Scientist: What surface does this minibinder cover on its target, a bacterial four-helix bundle protein?

The target sequence is: MNQQELEDRLIYFAADIVNFIEMLPATTAGKHFAGQLVRSGTSPALNYGEARGAESRKDFIHKNKVVLKELRESLIALKIIKIVKLIYGDQFLLNKLLKESDELVSIFVATLKSLGGK

The 70-residue binder starts as: MPDLEKMSARELARYAYRLAREGGLSPPTQRRFMFAATRIEQAEEVLSDEERREGLRNVVYQIRAAIAAQ

Here is the predicted structure of the unmutated complex.
């Protein structure tokens, strides 16, 4: 398990999000979550690439917090989509993204806790 | 019980991996701590040796807490 493996997970997560938003209905709610998720679901991979170029401990922590924020926004959006049942038919990709976003959030939380000195 | 204060970053990371795998934690929880340990150990360009050791000891503490909570 290395930095490249985590970056790859974020890239595949972003790809799954891009495919997932095509399943959302052309309703007010569907368009809203598609717009939010295309941003919040793809930004973690992009921002993680910037985090690998961190110049200090403070910069490393900050860049990881940005990734965590976007992952949390994605997770919350996916939870709401599931609760209100915006996806008809096969739930596999939604459930996959719920699980992966939760796991990714947990990784960044554990890392930041370890570096926060508390 | 090993003396975490005397361990190198590499020794702490290996210990964290073993503790996560052998502590009866679910596979997602194991991967969570293994990734956290790896990220801290490999951050030698931005974290000092002491910062890496401190962070890795904190990963061990989180693993111990997770084991105790099951």
């Amino acid at each position: 398990m290395n930095q490249q493996e985590l970056e790859d997970r974020l890239i595949y997560f972003a790809a799954d999000i891009v495919n997932f938003i095509e399943m959302l209905p052309a309703t007010t709610a569907g368009k809203h979550f598609a717009g939010q998720l295309v941003r919040s679901g793809t930004s973690p991979a992009l921002n993680y690439g910037e985090a690998r170029g961190a110049e200090s401990r403070k910069d490393f922590i900050h860049k990881n917090k940005v990734v965590l924020k976007e992952l949390r926004e994605s997770l919350i959006a996916l939870k709401i989509i599931k609760i209100v049942k915006l996806i008809y038919g096969d739930q596999f990709l939604l459930n996959k993204l719920l699980k992966e976003s939760d796991e990714l959030v947990s990784i960044f939380v554990a890392t930041l806790k370890s570096l926060g000195g508390k | 019980m090993p003396d975490l204060e005397k361990m190198s970053a590499r020794e702490l990371a290996r210990y964290a991996y073993r503790l996560a795998r052998e502590g009866g934690l679910s596979p997602p929880t194991q991967r969570r701590f293994m990734f956290a340990a790896t990220r801290i150990e490999q951050a030698e360009e931005v974290l000092s040796d002491e910062e890496r050791r401190e962070g890795l000891r904190n990963v061990v503490y989180q693993i111990r807490a997770a084991i105790a909570a099951q």

Colleague: It covers a mostly helical surface that takes in the target's N-terminus, a central loop with its flanking helices, and the C-terminal helix. All the structures and binding changes here are computed by a model that rates predicted interfaces, and none is measured.

Scientist: How does Gln42Gly, in the binder's second helix, fare?

Colleague: The starting design has no reliable docked position from which to read Gln42's contacts. The variant scores far above it and becomes the baseline, the design to beat. Gly42 only grazes target Gln3, so removing the side chain may give the helix room to settle against the target.

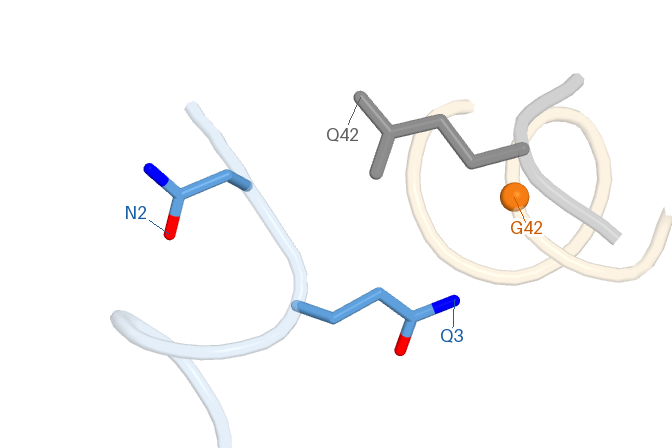
Gln42Gly beside target Asn2 and Gln3, with the old side chain gray, the new residue orange and target residues blue. In every panel, a dashed line is a polar contact in that particular model; a bond that most other predictions lack is treated as absent in the text.

Scientist: What about Arg32Phe, in the same helix?

Colleague: Arg32 lies against Ser106, Ile107 and Ala110 on the target's C-terminal helix. Predicted binding is far weaker than the baseline's, and no dependable arrangement emerges. A rigid ring may fit poorly where arginine can bend along the surface.

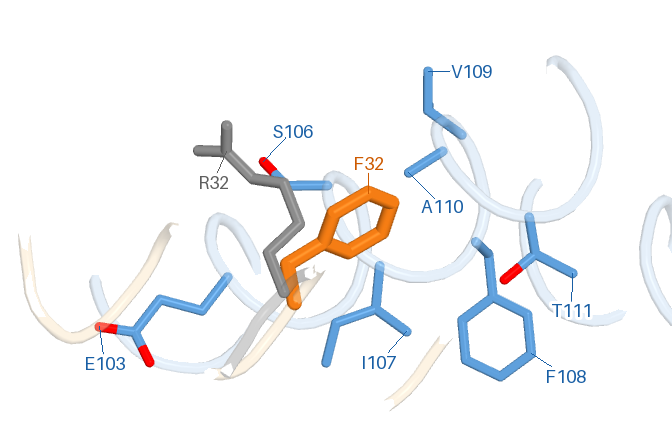
Arg32Phe overlaid on the baseline pose, near target Ser106, Ile107 and Ala110.

Scientist: And Leu47Tyr, in the loop after that binder helix?

Colleague: Leu47 rests on target Arg57 and Phe60. This variant scores far below the baseline and cannot be placed with confidence. Tyrosine's longer, polar-tipped side chain may be too much for a space that suits leucine.

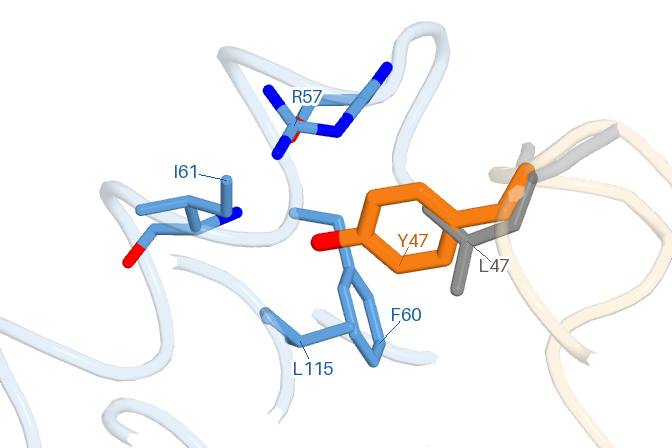
Leu47Tyr overlaid on the baseline pose, near target Arg57 and Phe60.

Scientist: What happens with Arg31Val + Met34Ala in the second helix?

Colleague: Arg31 sits near the like-charged target Arg9, and Met34 touches target Met1. Computed binding drops sharply, leaving the pose uncertain. Lost packing could outweigh any relief from repulsion, but the two substitutions cannot be judged separately.

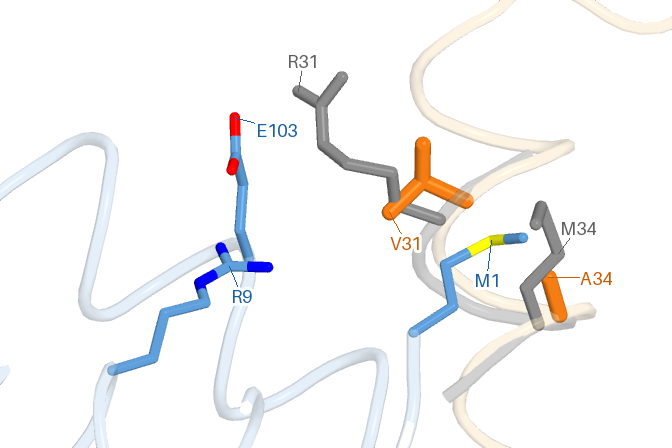
Arg31Val + Met34Ala with target Met1, Arg9 and Glu103.

Scientist: How about Pro28Asn?

Colleague: Pro28, near the start of the binder's second helix, just brushes target Glu103. The variant is far inferior by the score and has no trustworthy pose. So slight a contact does not explain that; proline may instead help shape the beginning of the helix.

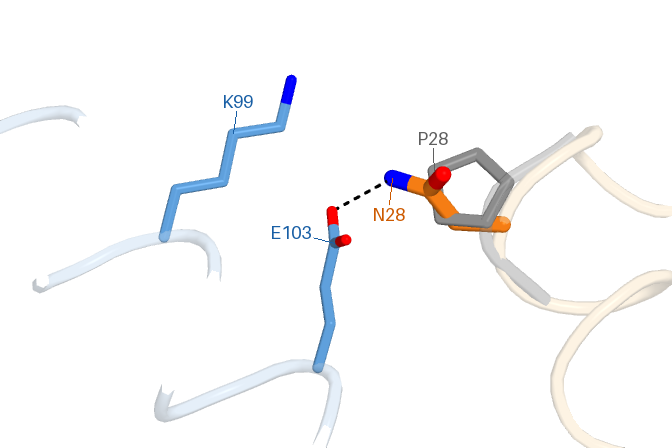
Pro28Asn with target Lys99 and Glu103.

Scientist: What does Leu47Asp + Asn58Leu do?

Colleague: Leu47 meets target Arg57 and Phe60, while Asn58, in the binder's third helix, touches target Ser114 and hydrogen-bonds to its backbone. The modelled interaction gets much weaker, with no clear docking. Aspartate puts a charge beside an aromatic ring, and leucine's side chain cannot hydrogen-bond, so either could be responsible.

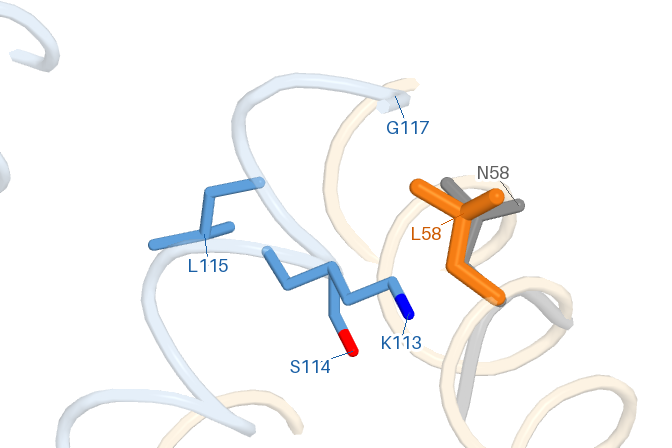
Asn58Leu overlaid on the baseline pose, near target Lys113, Ser114 and Leu115.

Scientist: And Ile40Ser + Gln62Tyr?

Colleague: Ile40, in the second helix, contacts target Leu115. Gln62, in the third, lies against target Ala110 and Lys113 and hydrogen-bonds to Ser114 and the Ala110 backbone. The pair scores far below the baseline, and its placement is unresolved. Lost hydrophobic contact, disrupted hydrogen bonds or both may be the cause.

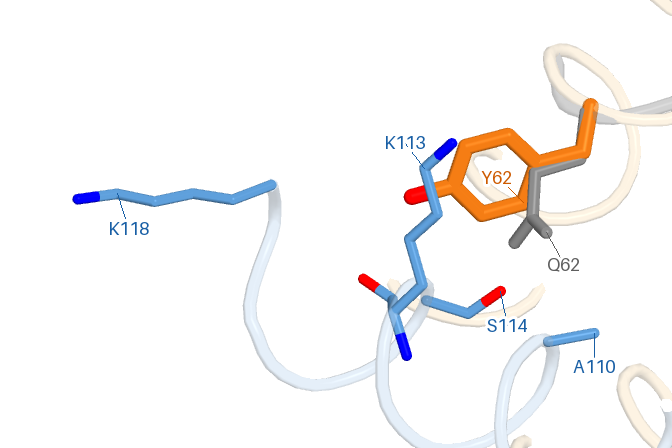
Gln62Tyr overlaid on the baseline pose, near target Ala110, Lys113 and Ser114.

Scientist: How does Arg32Tyr compare?

Colleague: It replaces the arginine lying along target Ser106, Ile107 and Ala110. Predicted binding is much weaker, again without a reliable pose. As with phenylalanine, the ring may be the trouble, and adding a hydroxyl offers no rescue.

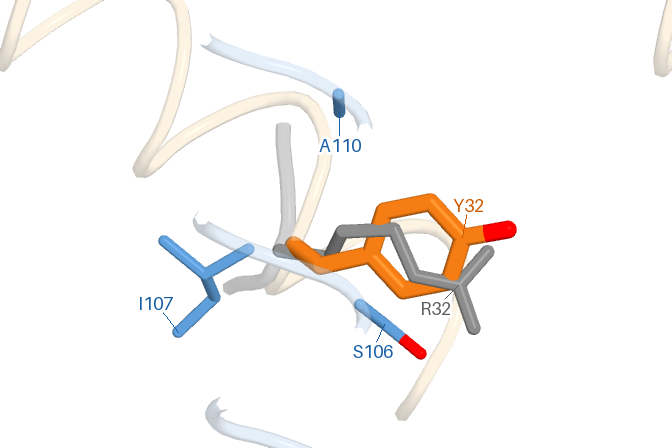
Arg32Tyr with target Ser106, Ile107 and Ala110.

Scientist: What about Arg39Ile, further along the second helix?

Colleague: Arg39 hydrogen-bonds to target Gln3, Tyr48 and Asn64, and leans on Tyr48, Phe60 and Thr111. Computed binding goes up greatly, so this substitution joins Gln42Gly in the baseline. Ile39 keeps those packing partners and adds target Leu6 and Phe108. This largely hydrophobic pocket probably prefers a nonpolar side chain to a buried charge, even a hydrogen-bonded one. Elsewhere, binder Tyr17 gains packing against target Met1 and binder Val59 a backbone hydrogen bond to target Ser114, while binder Val46 loses touch with target Glu55.

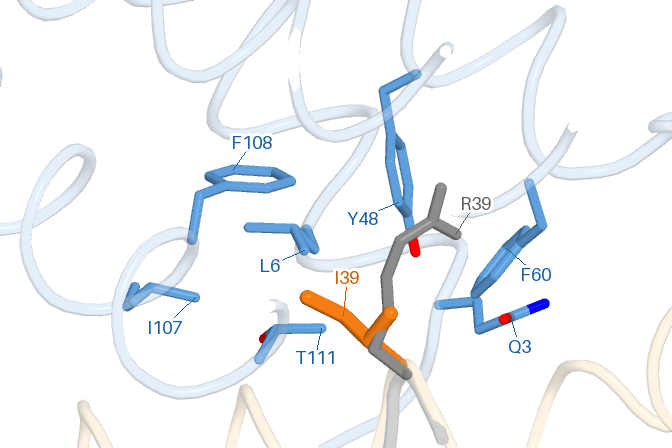
Arg39Ile among target Leu6, Tyr48, Phe60, Phe108 and Thr111.

Scientist: What does Ala36Phe do on that baseline?

Colleague: Ala36, also in the second helix, sits against target Ala110 and Thr111. The variant is far inferior by the score, and no convincing complex emerges. The helices probably approach too closely here to admit a ring.

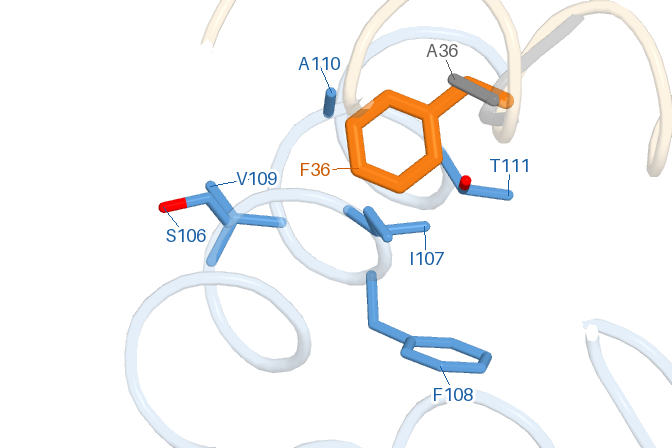
Ala36Phe overlaid on the baseline pose, near target Ala110 and Thr111.

Scientist: And Gln62Glu?

Colleague: Gln62 still touches target Ala110 and Lys113, with hydrogen bonds to Ser114 and the Ala110 backbone. The modelled interaction gets weaker. Glu62 forms a salt bridge with target Lys113 but loses both hydrogen bonds. Binder Phe33 also loses contact with target Ala110, and binder Val59 its bond to target Ser114. Glutamine's amide can donate hydrogen bonds, which seems more valuable here than a charge pair.

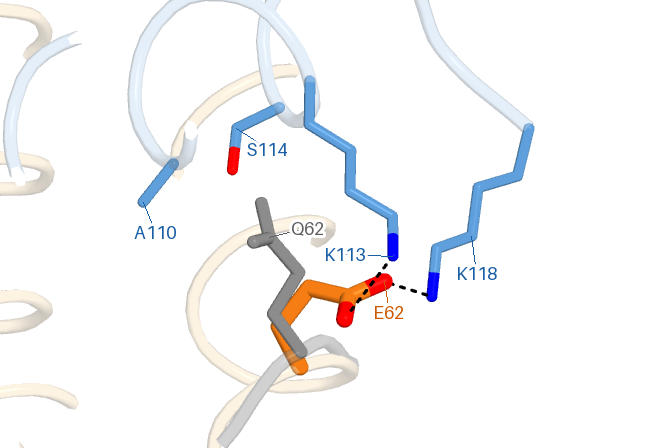
Gln62Glu with target Ala110, Lys113 and Ser114.

Scientist: How does Thr38Tyr + Ala43Leu fare?

Colleague: Thr38, in the second helix, covers target Met1, Asn2 and Gln3; Ala43, in the binder's loop, touches target Phe60. Predicted binding is far weaker. Leu43 still reaches Phe60, but Tyr38 keeps only Met1. Binder Tyr17 loses its hold on Met1, and binder Arg31 is no longer near target Arg9. The added bulk may displace the target's N-terminus, though neither substitution is isolated.

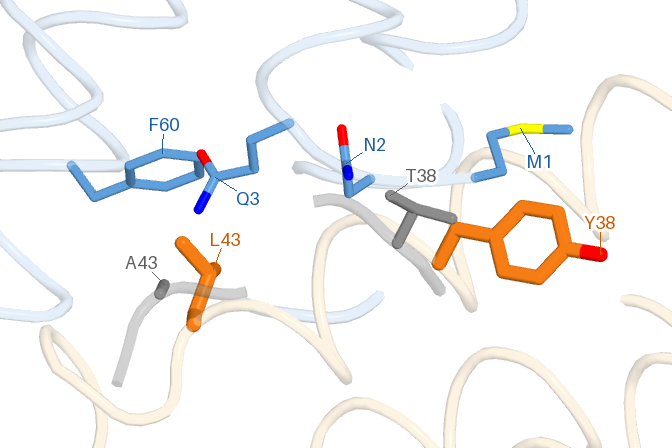
Thr38Tyr + Ala43Leu with target Met1, Asn2, Gln3 and Phe60.

Scientist: What about Ile40Pro?

Colleague: Ile40 supplies hydrophobic contact with target Leu115. Computed binding falls steeply, and the binder's position becomes uncertain. Proline lacks the backbone amide hydrogen that a helix relies on, so it probably distorts this part of the second helix.

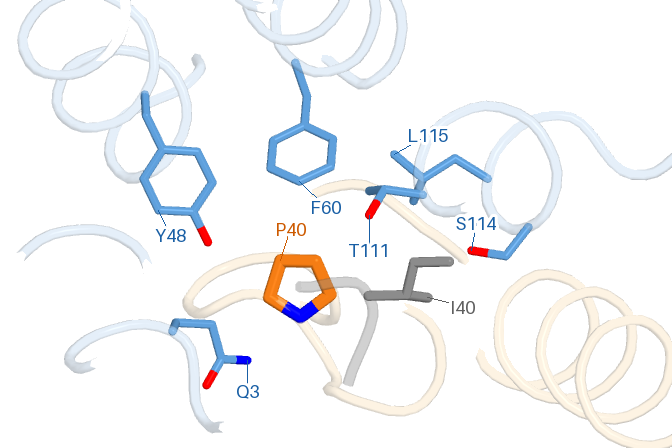
Ile40Pro with target Phe60, Thr111 and Leu115.

Scientist: And Tyr17Arg + Glu54Asn?

Colleague: Tyr17, in the binder's first helix, rests on target Met1 and hydrogen-bonds to its backbone. Glu54, in the third, forms a salt bridge with target Lys118. The variant scores below the baseline. Neither new residue holds a consistent target contact, and binder Ile39 loses target Phe108. Giving up either outlying attachment could account for the decline.

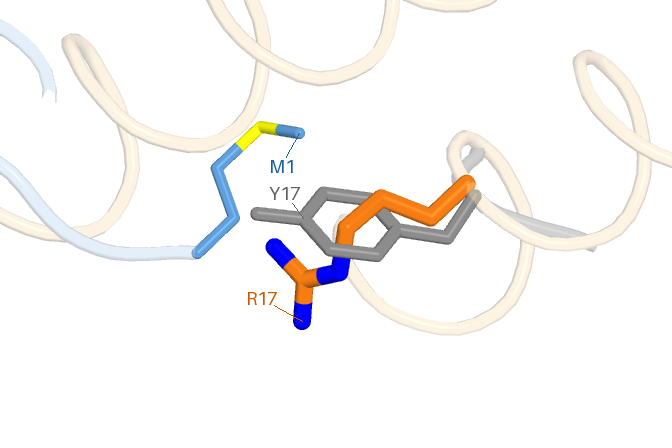
Tyr17Arg with target Met1.

Scientist: What happens with Arg32His?

Colleague: In the current baseline, Arg32 touches target Ser106 and Ala110. Histidine is inferior by the score. It meets target Ser106 and Ile107, while binder Tyr17 loses its packing and hydrogen bond with target Met1. Accommodating the ring may shift the binder enough to disturb that contact.

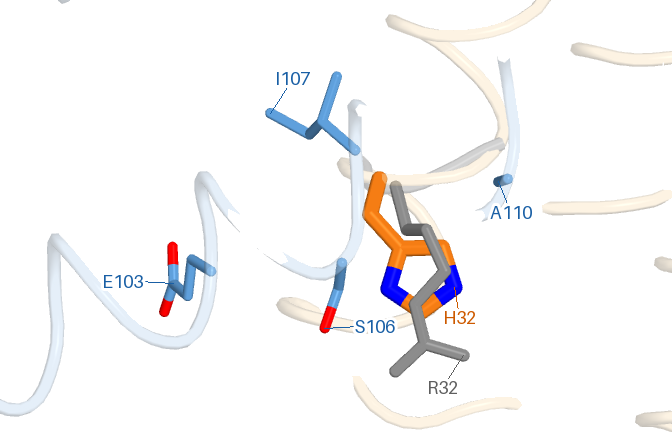
Arg32His with target Ser106, Ile107 and Ala110.

Scientist: How does Arg32Phe behave now that the binder has Ile39?

Colleague: The arginine's partners are again target Ser106 and Ala110. Predicted binding is weaker, though the drop is smaller than before. Phe32 keeps both and adds target Ile107, but binder Tyr17 lets go of target Met1, and binder Ile39 of target Phe108. Extra local contact seems to come at the expense of fit elsewhere.

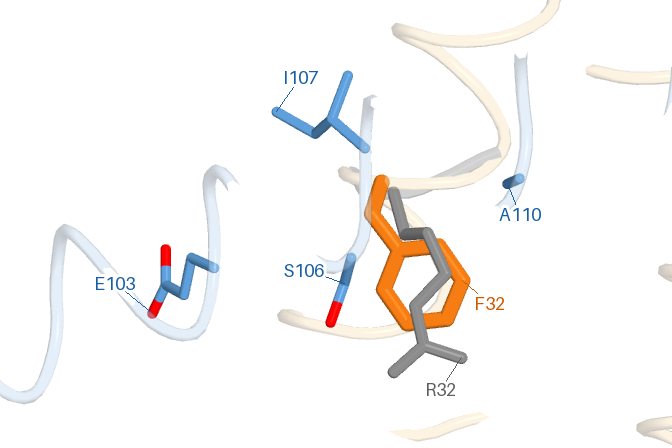
Arg32Phe with target Glu103, Ser106, Ile107 and Ala110.

Scientist: What about Arg32Val + Val46Ala?

Colleague: Arg32 contacts target Ser106 and Ala110, and Val46, in the binder's loop, contacts target Ala54, Ser56 and Phe60. The modelled interaction gets stronger, and both substitutions enter the baseline. Val32 lies against target Ser106 and Ile107. Ala46 keeps Ala54 and Phe60 and gains a backbone-to-backbone hydrogen bond with target Arg57. Binder Arg31 now presses on target Glu103, although binder Glu45 comes near the like-charged target Glu55. Smaller side chains may allow a closer fit, but neither substitution can be credited alone.

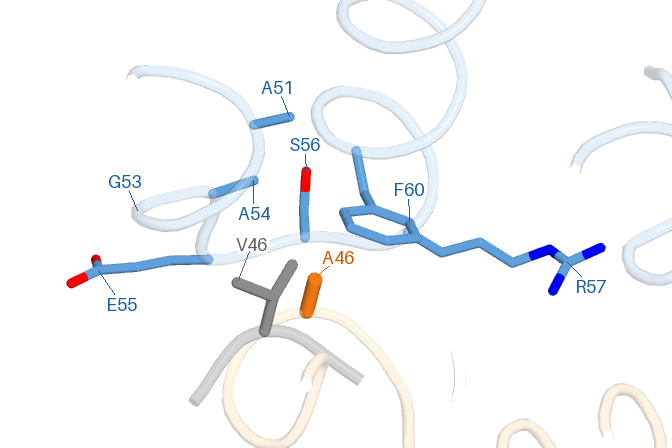
Val46Ala with target Ala54, Ser56, Arg57 and Phe60.

Scientist: And Glu45Gly, in the same loop?

Colleague: Glu45 holds its negative charge close to target Glu55. Computed binding is essentially unchanged, so the baseline keeps glutamate. Gly45 only skims target Ala54, Glu55 and Ser56. The repulsion may be mild, or added flexibility may offset its removal.

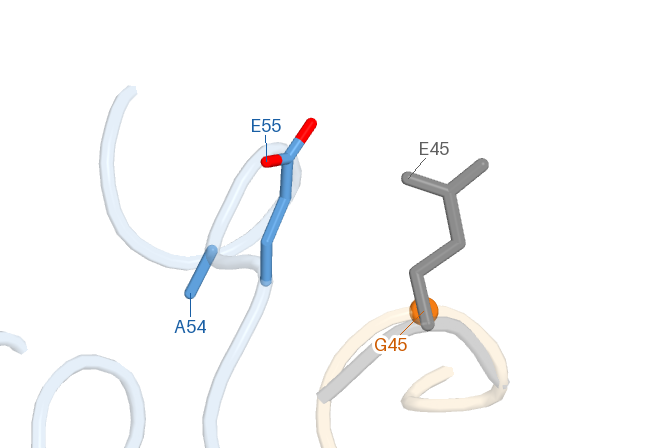
Glu45Gly with target Ala54 and Glu55.

Scientist: Which design ranks highest overall?

Colleague: The one carrying Arg32Val + Arg39Ile + Gln42Gly + Val46Ala. It scores far above the start, and its interface is confidently predicted.

Its sequence is: MPDLEKMSARELARYAYRLAREGGLSPPTQRVFMFAATIIEGAEEALSDEERREGLRNVVYQIRAAIAAQ

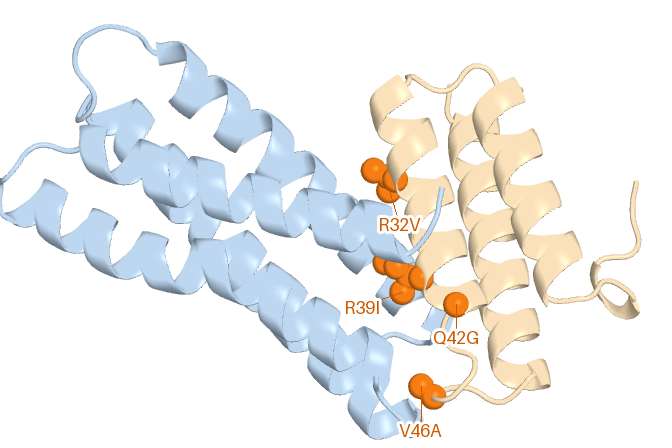
The whole final complex, with the target pale blue, the binder pale orange and side chains that differ from the start as orange spheres.

Scientist: So what does this target want from a binder?

Colleague: The predictions favor a closely fitting, largely nonpolar second helix. At its center, binder Ile39 fills the pocket formed by target Leu6, Tyr48, Phe60, Phe108 and Thr111, flanked by binder Phe35 and Ile40. Small residues suit binder positions 36 and 42. In the binder's loop, leucine is favored at 47, against target Arg57 and Phe60, while alanine at 46 and valine at 32 are supported only as a pair.

Around that core, the predictions favor hydrogen-bonding side chains: the amides of binder Asn58 and Gln62 against the target's C-terminal helix, and binder Tyr17 at target Met1. Of these, only Gln62 is tested alone. They disfavor rings at binder positions 32, 36 and 47, arginine at 39, proline at 40, glutamate at 62, asparagine in place of Pro28, and added bulk at 38 and 43 together.